# Mutating a nanobody against a streptococcal thioredoxin

The starting design is a 120-residue nanobody that sits against a thioredoxin from *Streptococcus iniae*, using both its CDR loops and one face of its framework.

The target sequence: MSIEAIFQAFTPVNMDQMETLLQKEELILFVGRLSCPYCRKFAPKLQQASLSQKKEVYFLDSEDLAYFDDIQAFRHQFGMTTVPALLVKHQGSLDLVCDSSMTLSEIEKRLAI

The starting nanobody: QVQLQESGGGLVQAGGSLRLSCAASGRTDSIDIMAWFRQTPGKEREFVAAIYPETGELLYADSVKGRLTISRGNAKNTVSLQMNVLKPDDTAVYYCAAIEYYPSGVAAYWGQGTQVTVSS

The predicted pose of the binder on its target:
Amino acid sequence: MSIEAIFQAFTPVNMDQMETLLQKEELILFVGRLSCPYCRKFAPKLQQASLSQKKEVYFLDSEDLAYFDDIQAFRHQFGMTTVPALLVKHQGSLDLVCDSSMTLSEIEKRLAI
Amino acid sequence: QVQLQESGGGLVQAGGSLRLSCAASGRTDSIDIMAWFRQTPGKEREFVAAIYPETGELLYADSVKGRLTISRGNAKNTVSLQMNVLKPDDTAVYYCAAIEYYPSGVAAYWGQGTQVTVSS
């Protein structure tokens, strides 16, 4: 599967949808961009984890110019200092990781809860 | 590290045309995107058009497709915005932006802006 197809397998969202999305009790959000080498290293592992844990992963394209200012403000609000960023909400508790070197097992653990 | 200079704004009647220009200087070799944004008072800044200098790929906001055209200028790191069939809703300050993406974030450099006023 090409890297483009891997990114396209996630559920795309934009900043108009983000307030509603963040109100969900359960959320898995990947913030990144196809052109980033670290995102390209991370995304295949995240896709595999999403399949093994049967979880939907939403994708916010950090290079989406239509929402440029909104995305920068959002990333600042949540401390998303680098991409890839993985935001997991479970029963109202938020967990953020900005670490492209996470193993598949580490990602699976975060998605399972 | 990047300086941007816009020019070409002004007052024009509805249906008219203007051509904006932007020149980037300084450390320009890392620029991923050259873009135009616009802002009216009391509203958030909105994307208009972009060009990827390396590939020549063009992007447009839906609201401007078919009327506004971004293109390379005569010099390296210069872009133009041809604005046709202007409407009062196009009245705004137009900003040129140079955008560089990297894993630790984004660097965006903005011009001072050029006013475009479209009278009905």
């Amino acid at each position: 599967m090409s890297i483009e197809a891997i990114f396209q397998a996630f559920t795309p969202v934009n900043m108009d949808q983000m307030e509603t999305l963040l109100q969900k009790e359960e959320l898995i959000l990947f913030v990144g961009r196809l052109s980033c080498p670290y995102c390209r290293k991370f995304a295949p592992k995240l896709q595999q984890a999403s399949l093994s844990q049967k979880k939907e992963v939403y994708f916010l394209d950090s290079e989406d110019l239509a929402y440029f200012d909104d995305i920068q403000a959002f990333r600042h609000q949540f401390g998303m200092t680098t991409v890839p960023a993985l935001l997991v909400k479970h029963q109202g508790s938020l967990d953020l990781v900005c670490d492209s070197s996470m193993t598949l097992s580490e990602i699976e653990k975060r998605l399972a809860i | 590290q990047v300086q941007l200079q816009e020019s070409g704004g002004g007052l024009v009647q509805a249906g008219g045309s203007l051509r904006l220009s932007c020149a980037a200087s300084g450390r320009t070799d890392s620029i991923d995107i050259m873009a135009w944004f616009r802002q009216t008072p009391g509203k958030e800044r909105e994307f208009v058009a972009a060009i990827y200098p390396e590939t020549g790929e063009l992007l447009y906001a839906d609201s401007v497709k078919g009327r506004l055209t971004i293109s390379r200028g005569n010099a390296k790191n210069t872009v133009s915005l041809q604005m046709n069939v202007l409407k009062p809703d196009d009245t705004a300050v137009y900003y040129c932006a140079a955008i560089e993406y990297y894993p630790s974030g984004v660097a965006a450099y903005w011009g001072q802006g050029t006013q475009v006023t479209v009278s009905s």

Numbering runs sequentially along each chain and follows no antibody scheme. Every structure and binding effect here comes from prediction, with nothing measured.

The nanobody surrounds the target's helical F68 with framework residues F37 and W110 and CDR3 residues I99, V106 and A108. Its I33 and F47 cover target L65, with F47 also reaching A66. In CDR2, Y52 hydrogen-bonds to target E63, while in CDR3, Y101 rests against target R33 and E63, and P103 against target Y38. Framework R45 forms a salt bridge with target D69, and E44 lies near the similarly negative target D70.

Each round mutates the best design so far, called the parent. All mutations are in the nanobody.

## Round 1: Y52R, Y102G, P103F

With Y52R, Y102G and P103F, predicted binding is essentially unchanged. Arginine trades the hydrogen bond to target E63 for a salt bridge, and phenylalanine takes over proline's contact with target Y38. Position 102 only grazes target R33 either way. Similar contacts replace the old ones, and the starting design remains the parent.

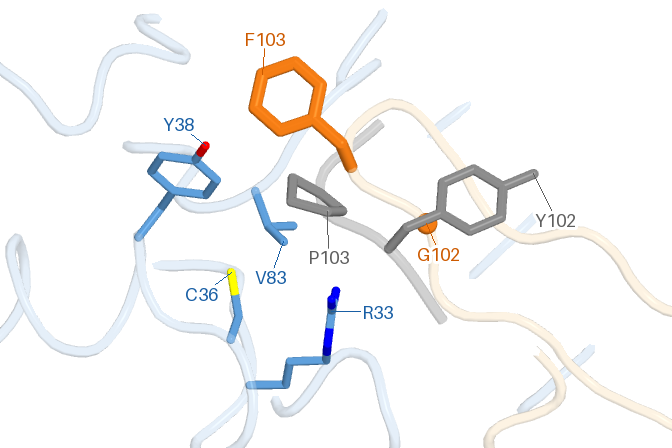
P103F and Y102G near target R33, C36, Y38 and V83, with old side chains in gray, new ones in orange and target residues in blue. Here and below, any dashes link polar atoms that lie close in one sampled model; a bond that most other predictions lack is treated as absent in the text.

## Round 2: Y52F, Y101R

The pair Y52F and Y101R scores far below the parent. Phenylalanine lacks the hydroxyl for bonding to target E63, and the nanobody settles differently, with F52 against target Y38 and K41. R101 also moves to Y38, leaving target R33 and E63. The contacts of I33 with target L65 and I99 with target F68 disappear too, so the damage seems to spread across the interface.

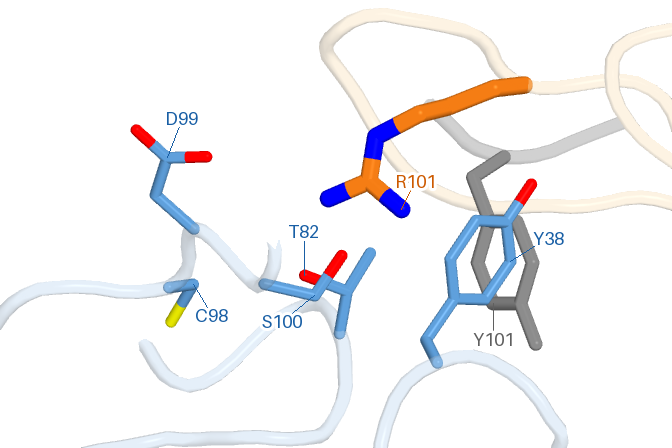
Y101R near target Y38, T82 and D99, with the old binder laid onto the new pose.

## Round 3: V106Y

V106Y alone lowers predicted affinity. The tyrosine keeps valine's contact with target F68 and adds packing and a hydrogen bond with target Q72. Elsewhere, the backbones of P103 and S104 gain hydrogen bonds to target R33 and V83. These contacts don't explain the loss, and they show that a busier interface need not score higher.

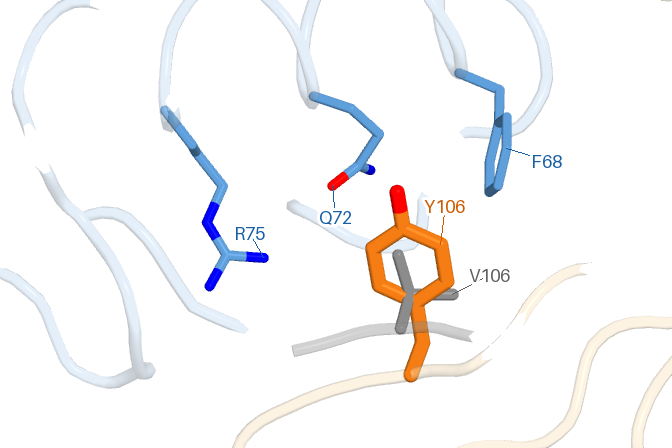
V106Y beside target F68, Q72 and R75.

## Round 4: I33A, Y101S, Y102L

By the model, a nanobody with I33A, Y101S and Y102L is far less likely to bind. It cannot be placed reliably on the target, so there are no new contacts to read. Alanine shortens the side chain that covered target L65, and serine removes the ring lying against target R33 and E63. Lost packing is a plausible cause, though the peripheral Y102L may contribute.

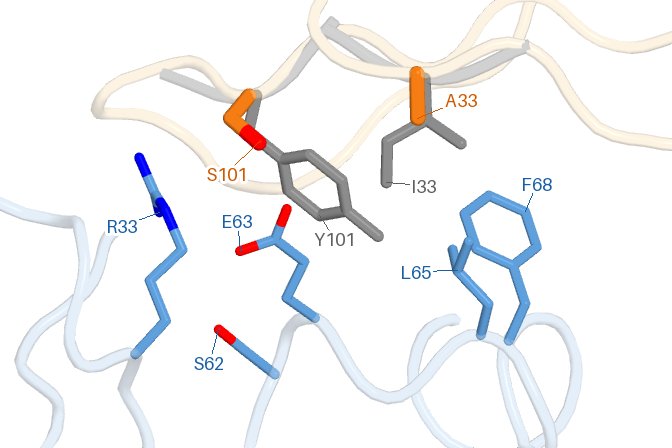
Y101S and I33A with target R33, E63, L65 and F68.

## Round 5: I99Q, S104H, G105Y

Combining I99Q, S104H and G105Y in CDR3 brings a large predicted loss, and the model finds no convincing complex. Glutamine puts a polar amide where isoleucine met target F68. The other two mutations add rings where small residues skimmed target T81 and, for S104, T82. A poorer hydrophobic match or a crowded loop could each be responsible.

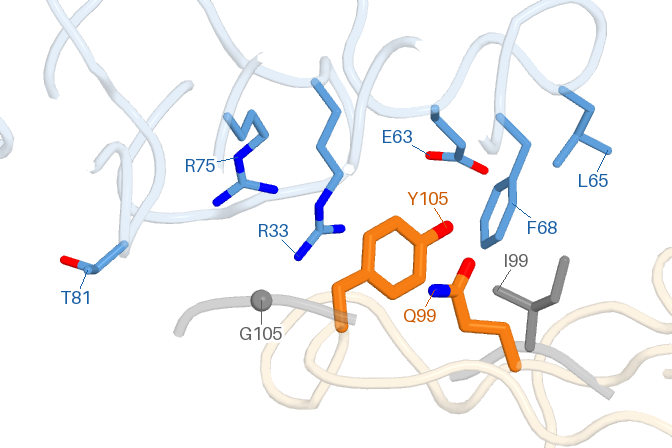
G105Y and I99Q near target R33, F68, R75 and T81, with the variant laid onto the earlier design's pose.

## Round 6: I99W, Y101E, S104H

Predicted binding is sharply reduced by I99W, Y101E and S104H, again leaving the placement uncertain. Tryptophan is hydrophobic but may be too large for isoleucine's place beside target F68. Glutamate replaces a ring with a negative charge near target E63, and histidine again enlarges position 104.

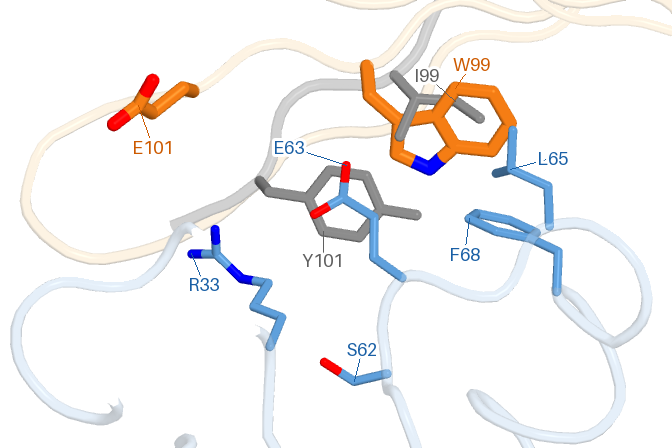
Y101E and I99W near target R33, E63, L65 and F68, with the variant laid onto the earlier design's pose.

## Round 7: Y101E, V106W, A108V

The variant carrying Y101E, V106W and A108V scores far below the parent. No dependable binding geometry emerges. Besides removing the ring at 101, it enlarges two side chains that touch target F68, which may overfill the space around that residue. The starting design is still the parent.

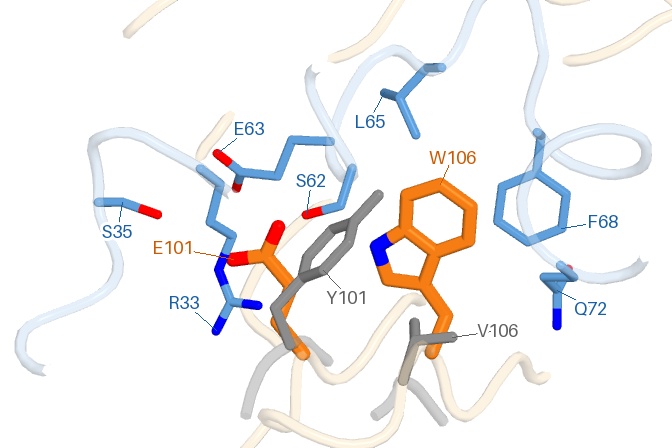
V106W and Y101E with target R33, E63, F68 and Q72.

## Round 8: I33L, A50G

Predicted affinity is much lower with I33L and A50G. Leucine still lies against target L65, but glycine gives up alanine's light touch on it, and Y52 loses its hydrogen bond to target E63. These small changes might alter how CDR2 is supported, though neither is tested alone.

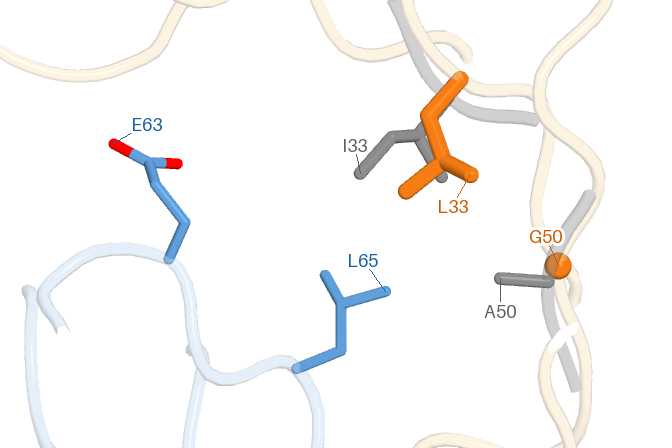
I33L and A50G beside target E63 and L65.

## Round 9: T55D

The CDR2 mutation T55D produces a predicted loss. Neither threonine nor aspartate makes lasting contact with the target, so contacts offer no explanation. Extra negative charge may be unwelcome near a surface bearing target E63, D69 and D70, but that is conjecture.

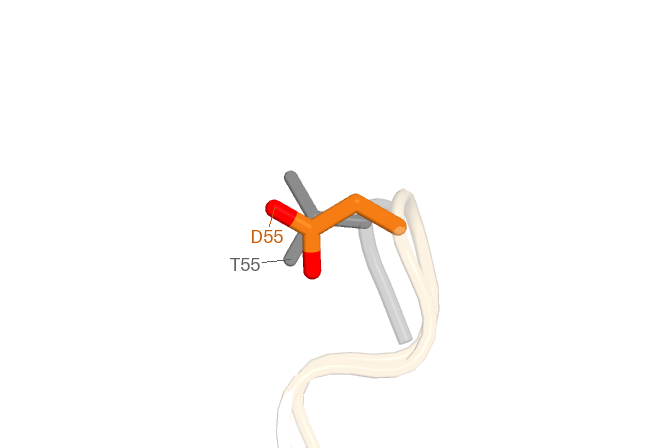
T55D, with no target residue close enough to be drawn.

## Round 10: D32T

With D32T in CDR1, predicted binding is improved, and this variant becomes the parent. Position 32 stays clear of the target before and after, so the effect is presumably indirect. Removing a negative charge could suit the acidic site, or threonine could favor a different loop shape.

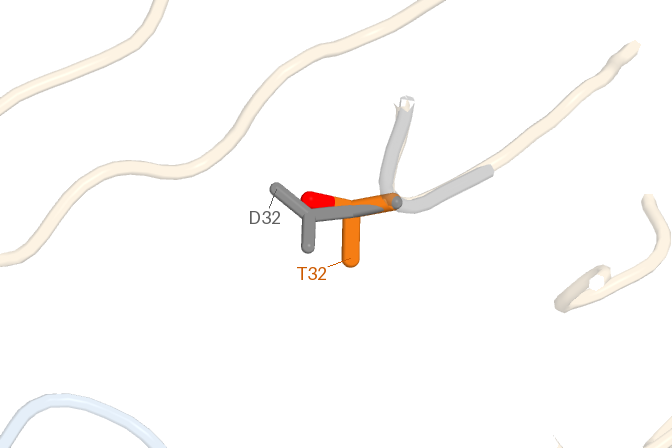
D32T, with no target residue near enough to appear.

## Round 11: A50I, P103M, G105Y

Adding A50I, P103M and G105Y makes the nanobody far less likely to bind, by the model, which cannot settle on a complex. In the parent, P103 touches target Y38 and hydrogen-bonds to target R33 through its backbone, while A50 and G105 just brush target L65 and R33, respectively. All three replacements are larger, and a light contact need not mean spare room.

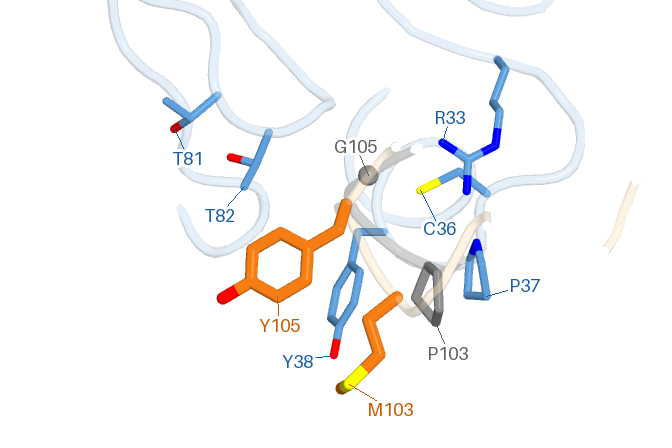
P103M and G105Y near target R33, C36, Y38 and T82.

## Round 12: Y101F, P103G, S104G

Together, Y101F, P103G and S104G score above the parent and are carried forward alongside D32T. F101 keeps the ring against target R33 and E63. G103 gives up the contact with target Y38 but retains the backbone hydrogen bond to R33, although Y102 loses its own.

Where S104 leaned on target T82, G104 now hydrogen-bonds through its backbone to target R75 and to the backbone of target V83. Glycine allows backbone angles that other residues find difficult, which may help the loop fit here. The gain belongs to the three mutations as a group.

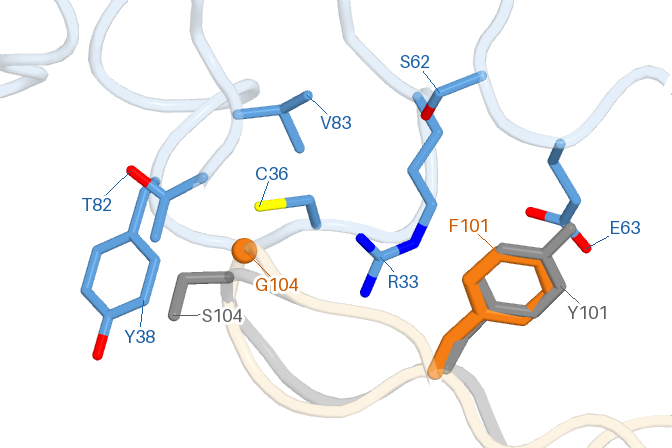
S104G and Y101F with target R33, E63, T82 and V83.

## Round 13: I33F, Y52L, G104K

A large predicted loss follows I33F, Y52L and G104K. The nanobody changes position, with F33 touching target E63 as well as L65. Leucine cannot reproduce the hydrogen bond from Y52 to E63 and falls out of contact. K104 lies against target Y38 and T82, without glycine's bonds to target R75 and V83. The added packing apparently fails to make up for the lost hydrogen bonds.

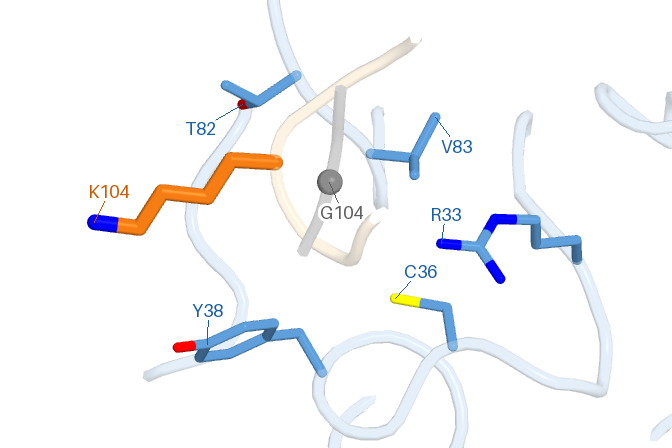
G104K beside target R33, Y38, T82 and V83.

## Round 14: Y52R, G103Q, G104T

Predicted affinity drops steeply with Y52R, G103Q and G104T. R52 makes a salt bridge with target E63, and F101 gains contact with target L65. Q103 and T104 keep the backbone bonds to target R33 and V83. Both reach target Y38, and T104 also meets T82, but the bond to target R75 is gone. Since Y52R was part of a neutral combination in round 1, suspicion falls mainly on replacing the glycines.

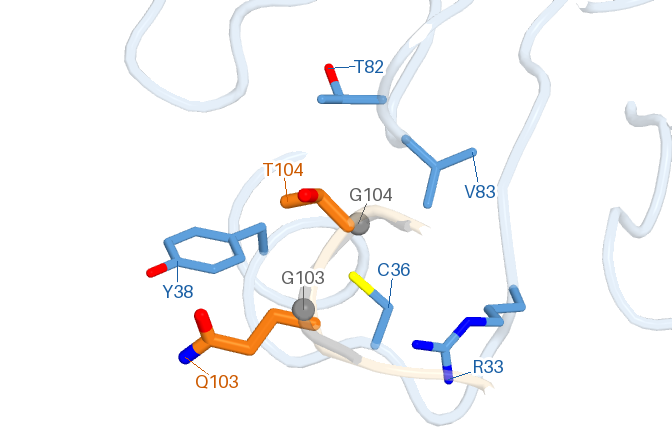
G104T and G103Q near target R33, Y38, T82 and V83.

## Round 15: I33V, I99M

I33V with I99M scores about level with the parent, and neither is kept. Methionine preserves the contact with target F68, as a flexible hydrophobic side chain might. The shorter V33 only skims target L65 and E63, while F101 picks up contact with L65, perhaps compensating.

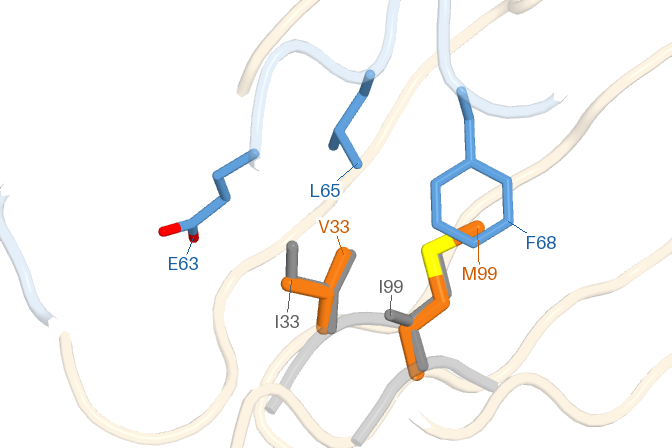
I99M and I33V with target E63, L65 and F68.

## Round 16: L59R, G105D

L59R and G105D leave predicted binding much as it was, so the round 12 design remains the parent. Arginine loses leucine's faint contact with target L65. Aspartate grazes target T81 and T82 in addition to R33, but forms no salt bridge. Both charges seem to be accommodated at the edge of the interface.

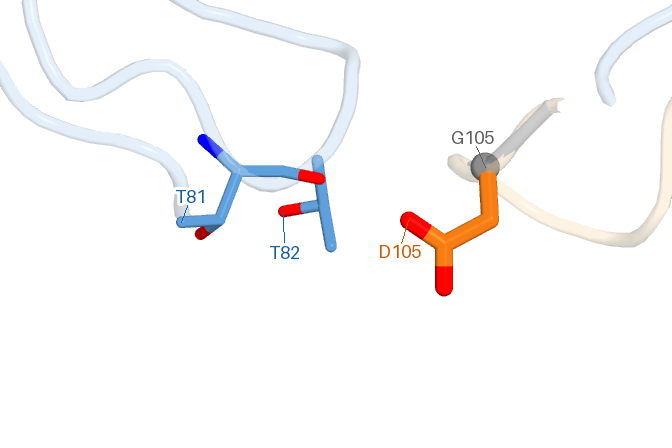
G105D next to target T81 and T82.

## Round 17: F101H, G104I, A108L

By the model, F101H, G104I and A108L make binding much less likely, and no trustworthy complex results. Histidine offers target R33 and E63 a smaller, more polar ring. Isoleucine may restrict the backbone that bonded to target R75 and V83, and leucine may crowd target F68. Their effects cannot be separated.

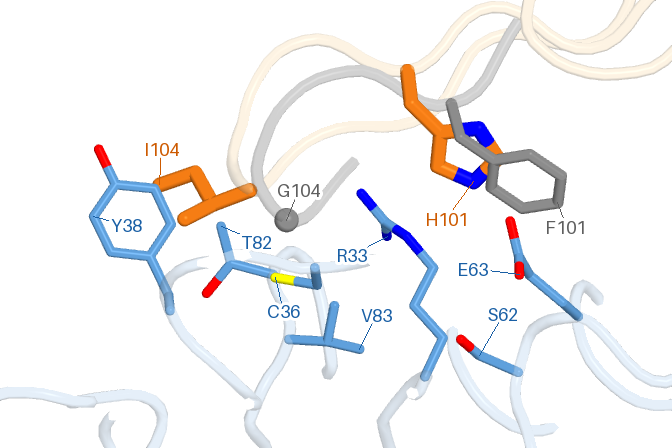
G104I and F101H with target R33, E63, T82 and V83.

## Round 18: I33V, F101Y

I33V paired with F101Y gives a predicted gain, making this the new parent. Valine touches target L65 more lightly than isoleucine did, and the restored tyrosine lies against target R33 and E63 as phenylalanine did. The contacts reveal no clear cause. I33V brought no gain alongside I99M, so the tyrosine hydroxyl may matter, or the two mutations may work together.

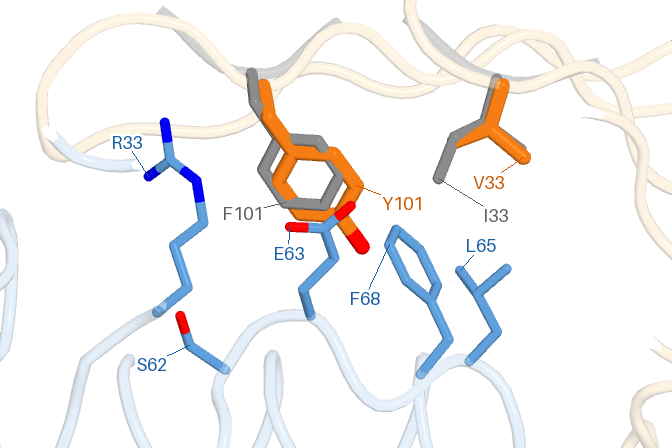
F101Y and I33V with target R33, E63, L65 and F68.

## Round 19: I99K, G103D

With I99K and G103D, predicted binding is greatly reduced, and the model has no firm placement for the nanobody. Lysine brings a charge to the hydrophobic cluster around target F68, where it would be costly to bury. Aspartate may constrain the backbone that bonded to target R33. The parent stands.

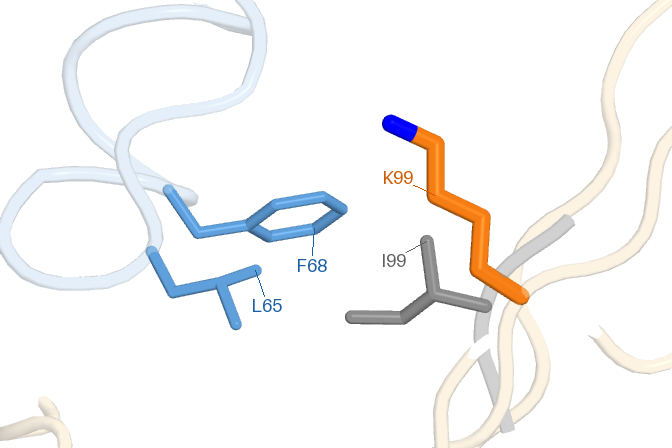
I99K near target L65 and F68, with the variant laid onto the earlier design's pose.

## The final design

The best design is the one from round 18. It differs from the start by D32T, I33V, P103G and S104G, scores far above it, and has a confidently predicted interface.

Its sequence: QVQLQESGGGLVQAGGSLRLSCAASGRTDSITVMAWFRQTPGKEREFVAAIYPETGELLYADSVKGRLTISRGNAKNTVSLQMNVLKPDDTAVYYCAAIEYYGGGVAAYWGQGTQVTVSS

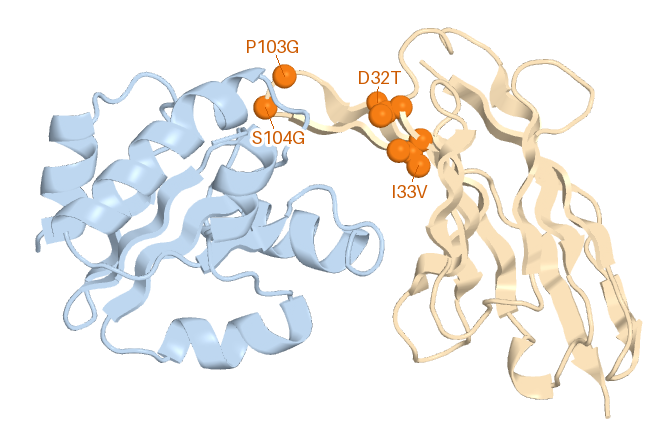
The final complex, with the target in pale blue, the binder in pale orange and side chains that differ from the start as orange spheres.

## What this target wants from a binder

The predictions favor a hydrophobic cradle for target F68, made from nanobody F37, I99, V106, A108 and W110. Methionine appears acceptable at 99, but variants with glutamine, lysine or tryptophan there fare badly. So do those enlarging 106 or 108, although only V106Y is tested alone. Framework F47 against target L65 and A66, and R45 paired with target D69, persist in the final design but are never mutated.

Around target R33 and E63, the model prefers tyrosine or phenylalanine at nanobody position 101. Position 52 appears to need a hydrogen-bond donor for E63, such as tyrosine or possibly arginine. Valine or isoleucine suits position 33, beside target L65.

At the CDR3 tip, the favored designs have glycines at 103 and 104, whose backbones bond to target R33, R75 and V83. Every variant replacing either glycine has a large predicted loss, always with other mutations present. Away from the contact surface, threonine scores above aspartate at both 32 and 55.

Overall, the predictions argue against bulk or charge around target F68, removing the ring at nanobody 101, putting large side chains at 104, and adding acidic residues at 32 or 55.